# Side-chain swaps in a nanobody against an Enterococcus ribonuclease H family protein

The target was a ribonuclease H family protein from Enterococcus faecium, possibly just one domain of it. All structures and outcomes here were computed, and none was tested in the lab.

Target sequence: MIVWLCTDASFREKSHVCGIGCQVLVGGKQYQWSTYEKDVYTSQQAETLALYYGIKRVMNEFGAKDTVLVIKSDNNSLVWRINELIDDVDLPLTNLEQRIILMMRKFKMCGLAWHARENNRCADNLARQGIQKYFKDQNKKRA

Starting nanobody: EVQLVESGGGLVQAGGSLRLSCVASGITIKDDAMAWYRQPPGNERDWVATIAEDEANYADSVKGRFTVSRDNAKNTLYLQMNSLEPEDTATYYCWDFKRRIWGQGTLVTVSS

Co-folded model of the target and the binder:
Amino acid sequence: MIVWLCTDASFREKSHVCGIGCQVLVGGKQYQWSTYEKDVYTSQQAETLALYYGIKRVMNEFGAKDTVLVIKSDNNSLVWRINELIDDVDLPLTNLEQRIILMMRKFKMCGLAWHARENNRCADNLARQGIQKYFKDQNKKRA
Amino acid sequence: EVQLVESGGGLVQAGGSLRLSCVASGITIKDDAMAWYRQPPGNERDWVATIAEDEANYADSVKGRFTVSRDNAKNTLYLQMNSLEPEDTATYYCWDFKRRIWGQGTLVTVSS
Repeated sequence: MIVWLCTDASFREKSHVCGIGCQVLVGGKQYQWSTYEKDVYTSQQAETLALYYGIKRVMNEFGAKDTVLVIKSDNNSLVWRINELIDDVDLPLTNLEQRIILMMRKFKMCGLAWHARENNRCADNLARQGIQKYFKDQNKKRA
Repeated sequence: EVQLVESGGGLVQAGGSLRLSCVASGITIKDDAMAWYRQPPGNERDWVATIAEDEANYADSVKGRFTVSRDNAKNTLYLQMNSLEPEDTATYYCWDFKRRIWGQGTLVTVSS
């Protein structure tokens, strides 16, 4: 089967948190996921987490072995970095990057490419919803 | 050596149509995800369409007007462009996800 995945992150530098958004299209159906992650200190880390989350959700929901996964991101630096790591197994990488590469290799075919921000609006909106979930959860803890 | 070579670009009036080709050599593209990108004058490359197996996905700006397809026997990717607008003026590139290579590009100019 073919799975189309778009990811985005919304980074809040002062709070050290990111929202994560994933839009998935499979067989004419759309799936949307939104969450947040804490202990995030850079925009690049946030985008990498969004990619990790998206791939992991696809693998859990649809499996990898017979799945063609096509991923798009509006973060050019992330796309370049991950594609460089796929090509050169000797490059040093973070634990998160390693987990991404290992997951991508389990798919029948997995590709990652860039697209413009205006084509990524659903994932961007979902990432912002993830931030809203974080602040809502923080208010519950105070109450 | 692995190459992607685009062709079929040219000058066309608004409302017209063009069909672009991307011929692959040194690889077989039938199992690859393939994409078309375009670079308008003075701007960055922008995604147009992707095909994987027999499914395609399109940028909102071209949806309903452009169709990506391929002929595996000819090892060729196509982009059928209909109802062309002046903002479609760009150099069009094909991209292979598996090999992460670009073609040389073909220029499309849409006049009003």

Numbering runs sequentially along each chain, without an antibody scheme.

The site was mostly a β-sheet surface with helices alongside. The nanobody's CDR2 covered target Ile2 and Trp4, while CDR3 lay against target Val70 and Gly111 to Ala113 and reached helical Asn83 and Asp87. In the framework, Tyr37 hydrogen-bonded to the backbone of target Trp114, and Trp47 rested on target Lys72, His115 and Asn119.

Each mutant was built on and compared with the baseline, the best design up to that point.

## The Trp4 patch and the CDR3 contacts

The first mutant, p.Ala52Pro with p.Arg100Asn, ranked far lower than the starting design. Binder Ala52 had sat against target Ile2 and Trp4, while Arg100 had touched target Asn83 and formed a salt bridge with Asp87. The mutant could not be placed reliably, so its contacts were unknown. Proline may have strained CDR2, and neutral asparagine could not have supplied the salt bridge.

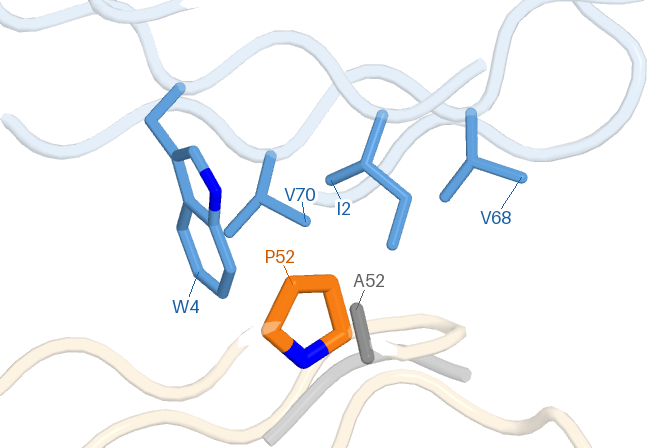
The p.Ala52Pro swap laid onto the baseline pose near target Ile2 and Trp4, with the old side chain gray, the new one orange and target residues blue. Each close-up shows one of several predicted models, with close polar atoms joined by dashes; the description keeps to bonds found in a majority of the models.

Combining p.Ala56Ser and p.Asn57Phe was predicted to destabilize the complex severely. Binder Ala56 had only grazed target Trp4, whereas Asn57 had leaned on it. Stacking phenylalanine on tryptophan sounds attractive, but no dependable pose emerged. The ring may have been too bulky, though the serine could not be excluded as a cause.

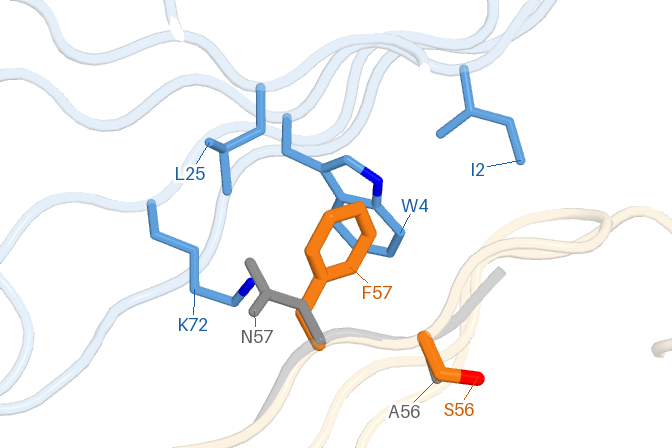
The p.Asn57Phe and p.Ala56Ser swaps laid onto the baseline pose beside target Ile2, Trp4, Leu25 and Lys72.

The pair p.Asn57Tyr and p.Phe97Arg was computed to be highly unfavorable, and its placement was uncertain. It put another ring where binder Asn57 had met target Trp4, and a charge where Phe97 had covered target Val70, Gly111, Leu112 and Ala113. That largely nonpolar stretch would probably have offered arginine little compensation for shedding water.

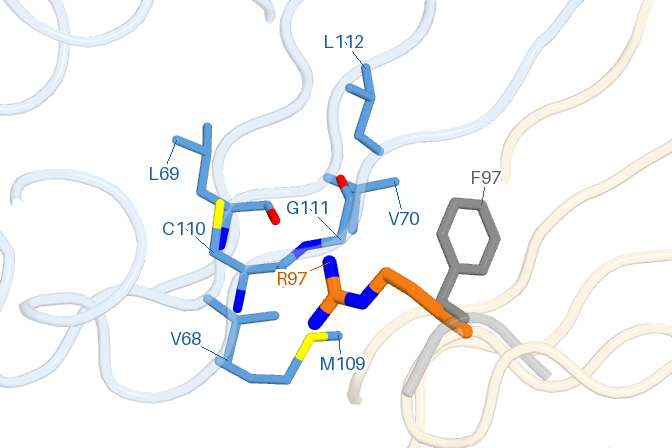
The p.Phe97Arg swap laid onto the baseline pose near target Val70, Gly111 and Leu112.

With p.Phe97Trp and p.Arg100Glu, the design again ranked much lower. There was no trustworthy structure to inspect, but both swaps were suspects. Tryptophan needed more room against the target strand, and glutamate put a negative charge where the binder had paired with target Asp87.

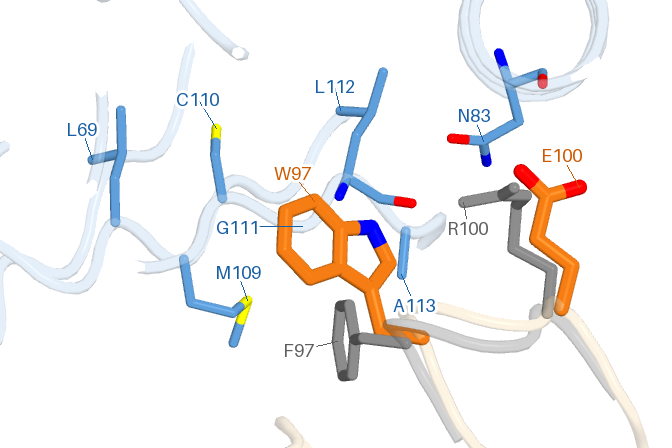
The p.Phe97Trp and p.Arg100Glu swaps laid onto the baseline pose near target Asn83, Gly111, Leu112 and Ala113.

A large destabilization was predicted for p.Ala52Gly with p.Glu55Asn. Both original residues had contacted target Ile2 and Trp4, and Glu55 had also hydrogen-bonded to Trp4. The binding mode became unclear, perhaps because shortening both side chains left too little to cover this patch.

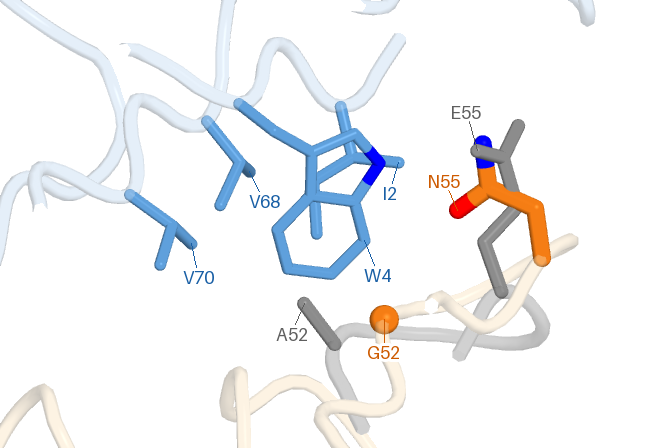
The p.Glu55Asn and p.Ala52Gly swaps near target Ile2 and Trp4.

Pairing p.Asp32Phe with p.Ala52Gly was also computed to be strongly unfavorable, with no settled pose. Binder Asp32, in CDR1, had made no steady target contact, so lost contacts there could not explain it. Glycine again removed the methyl group facing target Ile2 and Trp4 and may have loosened the loop, but it was never tested alone.

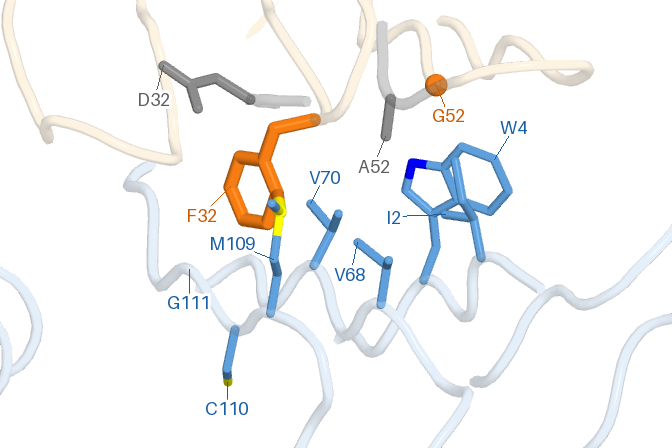
The p.Ala52Gly and p.Asp32Phe swaps with target Ile2, Trp4, Val70 and Met109.

The mutant carrying p.Glu55Gln and p.Asn57Leu ranked lower, though less drastically. Both positions had bordered target Trp4, and the new arrangement could not be resolved. Glutamine might have accepted the hydrogen bond from Trp4 less well than glutamate, while leucine offered no polar group.

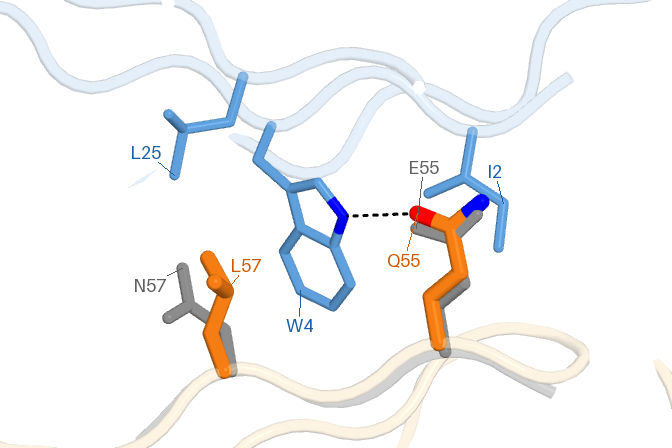
The p.Glu55Gln and p.Asn57Leu swaps beside target Ile2, Trp4 and Leu25.

Together, p.Ala52Ile and p.Phe97Trp were predicted to destabilize the complex greatly. They added bulk at two existing contacts, one against target Ile2 and Trp4 and the other along target Gly111 to Ala113. Crowding was a plausible cause, although no reliable pose was available to confirm it. The starting design remained the baseline.

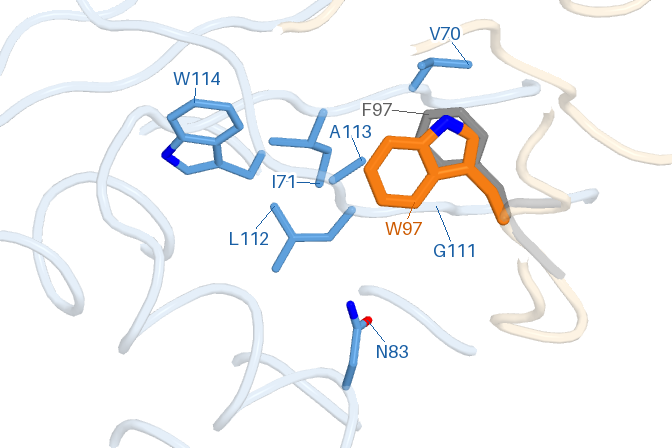
The p.Phe97Trp swap laid onto the baseline pose near target Val70 and Gly111 to Trp114.

## CDR2 around Val70, Lys72 and Lys108

On its own, p.Thr50Ile ranked lower and was dropped. Binder Thr50 had touched target Trp4, and isoleucine kept that contact while reaching Val70. Binder Asp46 gained a hydrogen bond to the backbone of target Ala116, but Phe97 lost contact with Val70. Isoleucine may have merely displaced a neighbor in this setting, though the contacts did not clearly explain the decline.

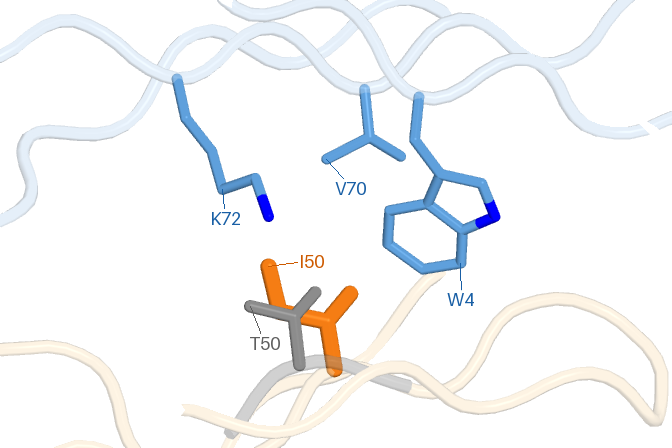
The p.Thr50Ile swap among target Trp4, Val70 and Lys72.

The combination of p.Glu53Gln and p.Asn57Gln was computed to be favorable and became the baseline. Binder position 53 gave up its salt bridge with target Lys108, now only brushing that residue, Ile2 and Val68. Gln57 stayed against target Trp4 and added a hydrogen bond to Lys72, while binder Arg100 picked up target Ile86. Glutamine's extra methylene may have brought its amide within reach of the lysine, something the nonpolar Phe and Leu could not offer. Neither swap was isolated, but the salt bridge appeared dispensable.

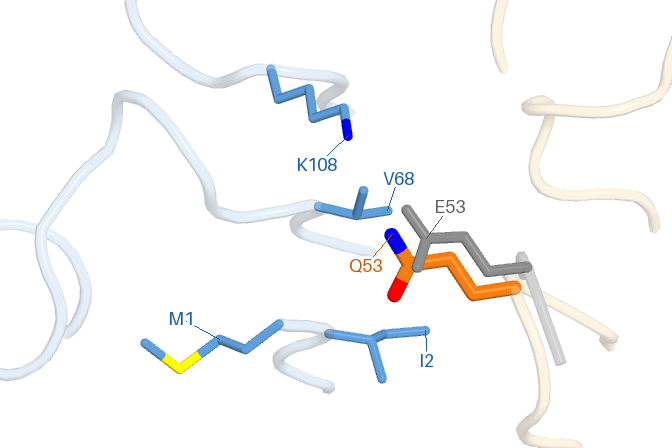
The p.Glu53Gln swap near target Ile2, Val68 and Lys108.

## The surface around Val68, Val70 and Met109

Introducing p.Ala33Pro and p.Lys98Arg was predicted to stabilize the complex, and both were carried forward. Binder Ala33 had hardly reached target Val70 and Met109, whereas the proline ring sat against both. Lys98 had lacked a steady partner, but Arg98 lay along target Met109. Either swap might have helped by covering more of this hydrophobic surface.

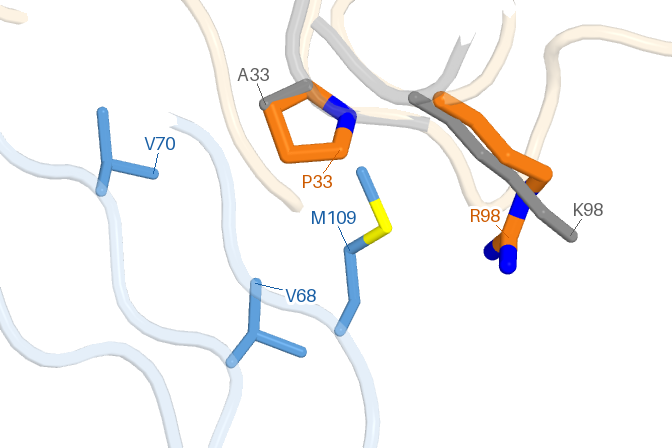
The p.Ala33Pro and p.Lys98Arg swaps with target Val68, Val70 and Met109.

Next, p.Pro33Ile with p.Thr50Ile ranked higher, giving a new baseline. Ile33 kept target Val70 and Met109 and extended to Val68 and Cys110. Ile50 spread from target Trp4 to Val70 and Lys72, and binder Arg100 made closer contact with target Asp87. In exchange, binder Ala52 lost target Ile2, Phe97 lost Val70 and Arg98 lost Met109.

Since p.Thr50Ile alone had been computed to be unfavorable on the starting design, its value may have depended on its neighbors. Alternatively, Ile33 may have carried the pair.

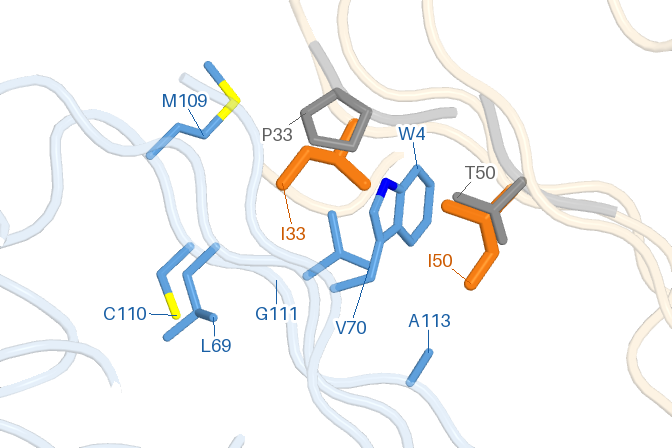
The p.Pro33Ile and p.Thr50Ile swaps against target Trp4, Val70, Met109 and Cys110.

## The rim by Ile2 and the strand from Met109 to Trp114

The single swap p.Asp54Thr left the ranking essentially unchanged and was not kept. Both side chains only skimmed target Ile2, suggesting that this binder position was too peripheral for its charge to matter much.

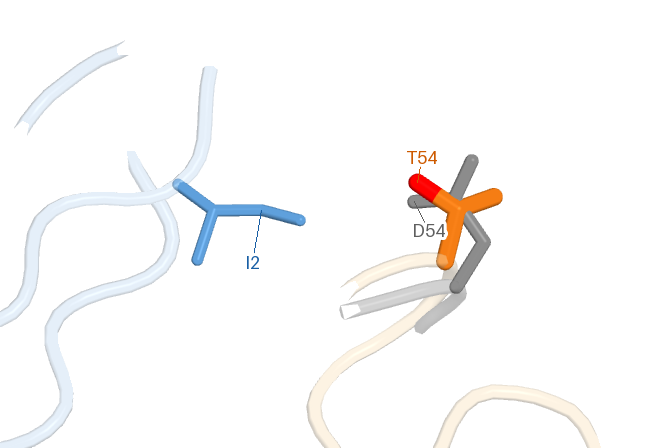
The p.Asp54Thr swap beside target Ile2.

The pair p.Asp31Asn and p.Ile33Leu was computed to be unfavorable, so the baseline stood. Binder position 31 touched target Met109 only lightly either way. Leu33, however, retained only target Val70, losing Val68, Met109 and Cys110. Binder Tyr37 also lost its hydrogen bond to target Trp114, Trp47 lost Asn119 and Ile50 lost Lys72.

Gains by binder Ala52, Asp60 and Arg100, at target Ile2, Asn119 and Asn83 respectively, apparently did not compensate. Isoleucine's β-branched shape may have fitted better than leucine's, although the accompanying swap prevented a clean comparison.

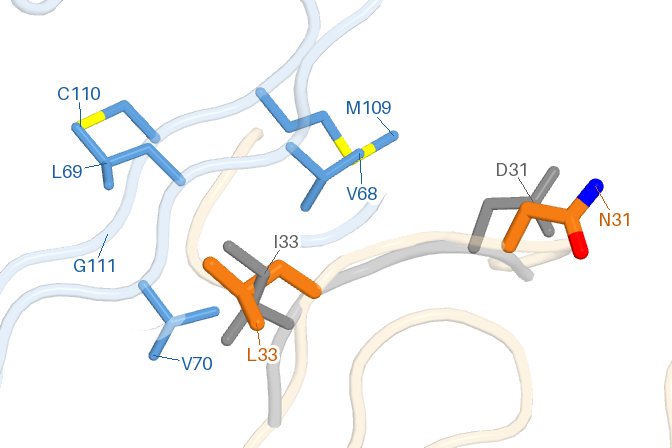
The p.Ile33Leu and p.Asp31Asn swaps near target Val68, Val70, Met109 and Cys110.

The lone swap p.Phe97Val was predicted to stabilize the complex and was kept. Phenylalanine had covered target Gly111, Leu112 and Ala113, while valine touched just Gly111. Around it, however, binder Tyr37 settled against target Trp114, Trp95 reached Ala113 and Arg98 regained Met109, although Ile50 lost Lys72. Removing the ring may have let these neighbors approach the strand, consistent with the much lower ranking of mutants carrying bulky Trp or Arg here.

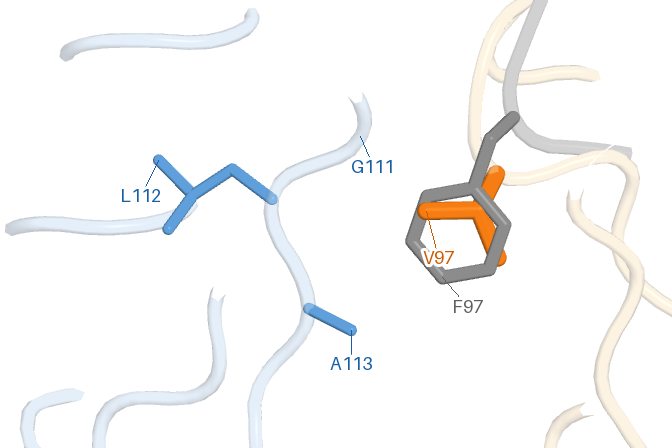
The p.Phe97Val swap against target Gly111, Leu112 and Ala113.

## The assembled interface

The p.Phe97Val mutant was the best design overall, ranking far higher than the start, with a confidently predicted interface. It carried p.Ala33Ile, p.Thr50Ile, p.Glu53Gln, p.Asn57Gln, p.Phe97Val and p.Lys98Arg.

Final nanobody: EVQLVESGGGLVQAGGSLRLSCVASGITIKDDIMAWYRQPPGNERDWVAIIAQDEAQYADSVKGRFTVSRDNAKNTLYLQMNSLEPEDTATYYCWDVRRRIWGQGTLVTVSS

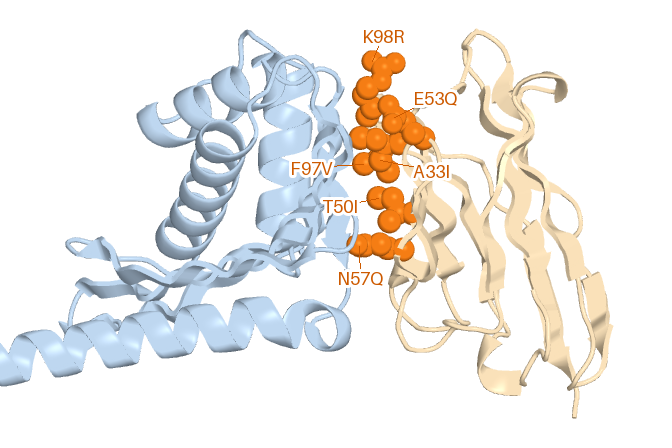
The final complex, with the target pale blue, the binder pale orange and side chains that differ from the start as orange spheres.

## What the predictions favored

The predictions favored branched aliphatic side chains across the target sheet: binder Ile33 over target Val68, Val70, Met109 and Cys110, Ile50 (in Ile33's company) over Trp4 and Val70, and compact Val97 at Gly111. Around target Trp4, they favored keeping small Ala52 and hydrogen-bonding Glu55, with Gln57 reaching target Lys72.

At the edges, the favored design had binder Arg98 along target Met109 and Arg100 paired with target Asp87. Its framework aromatics Tyr37 and Trp47, along with CDR3 Trp95, covered target Ala113 to His115 and Asn119. Binder Asp46 remained near like-charged target Glu118, an untested possible liability.

The predictions argued against rings or leucine at binder position 57, Trp or Arg at 97, leucine at 33, resizing Ala52, and removing the positive charge at 100. All of those warnings came from paired swaps, so each was less certain than the computed preference for valine over phenylalanine at 97.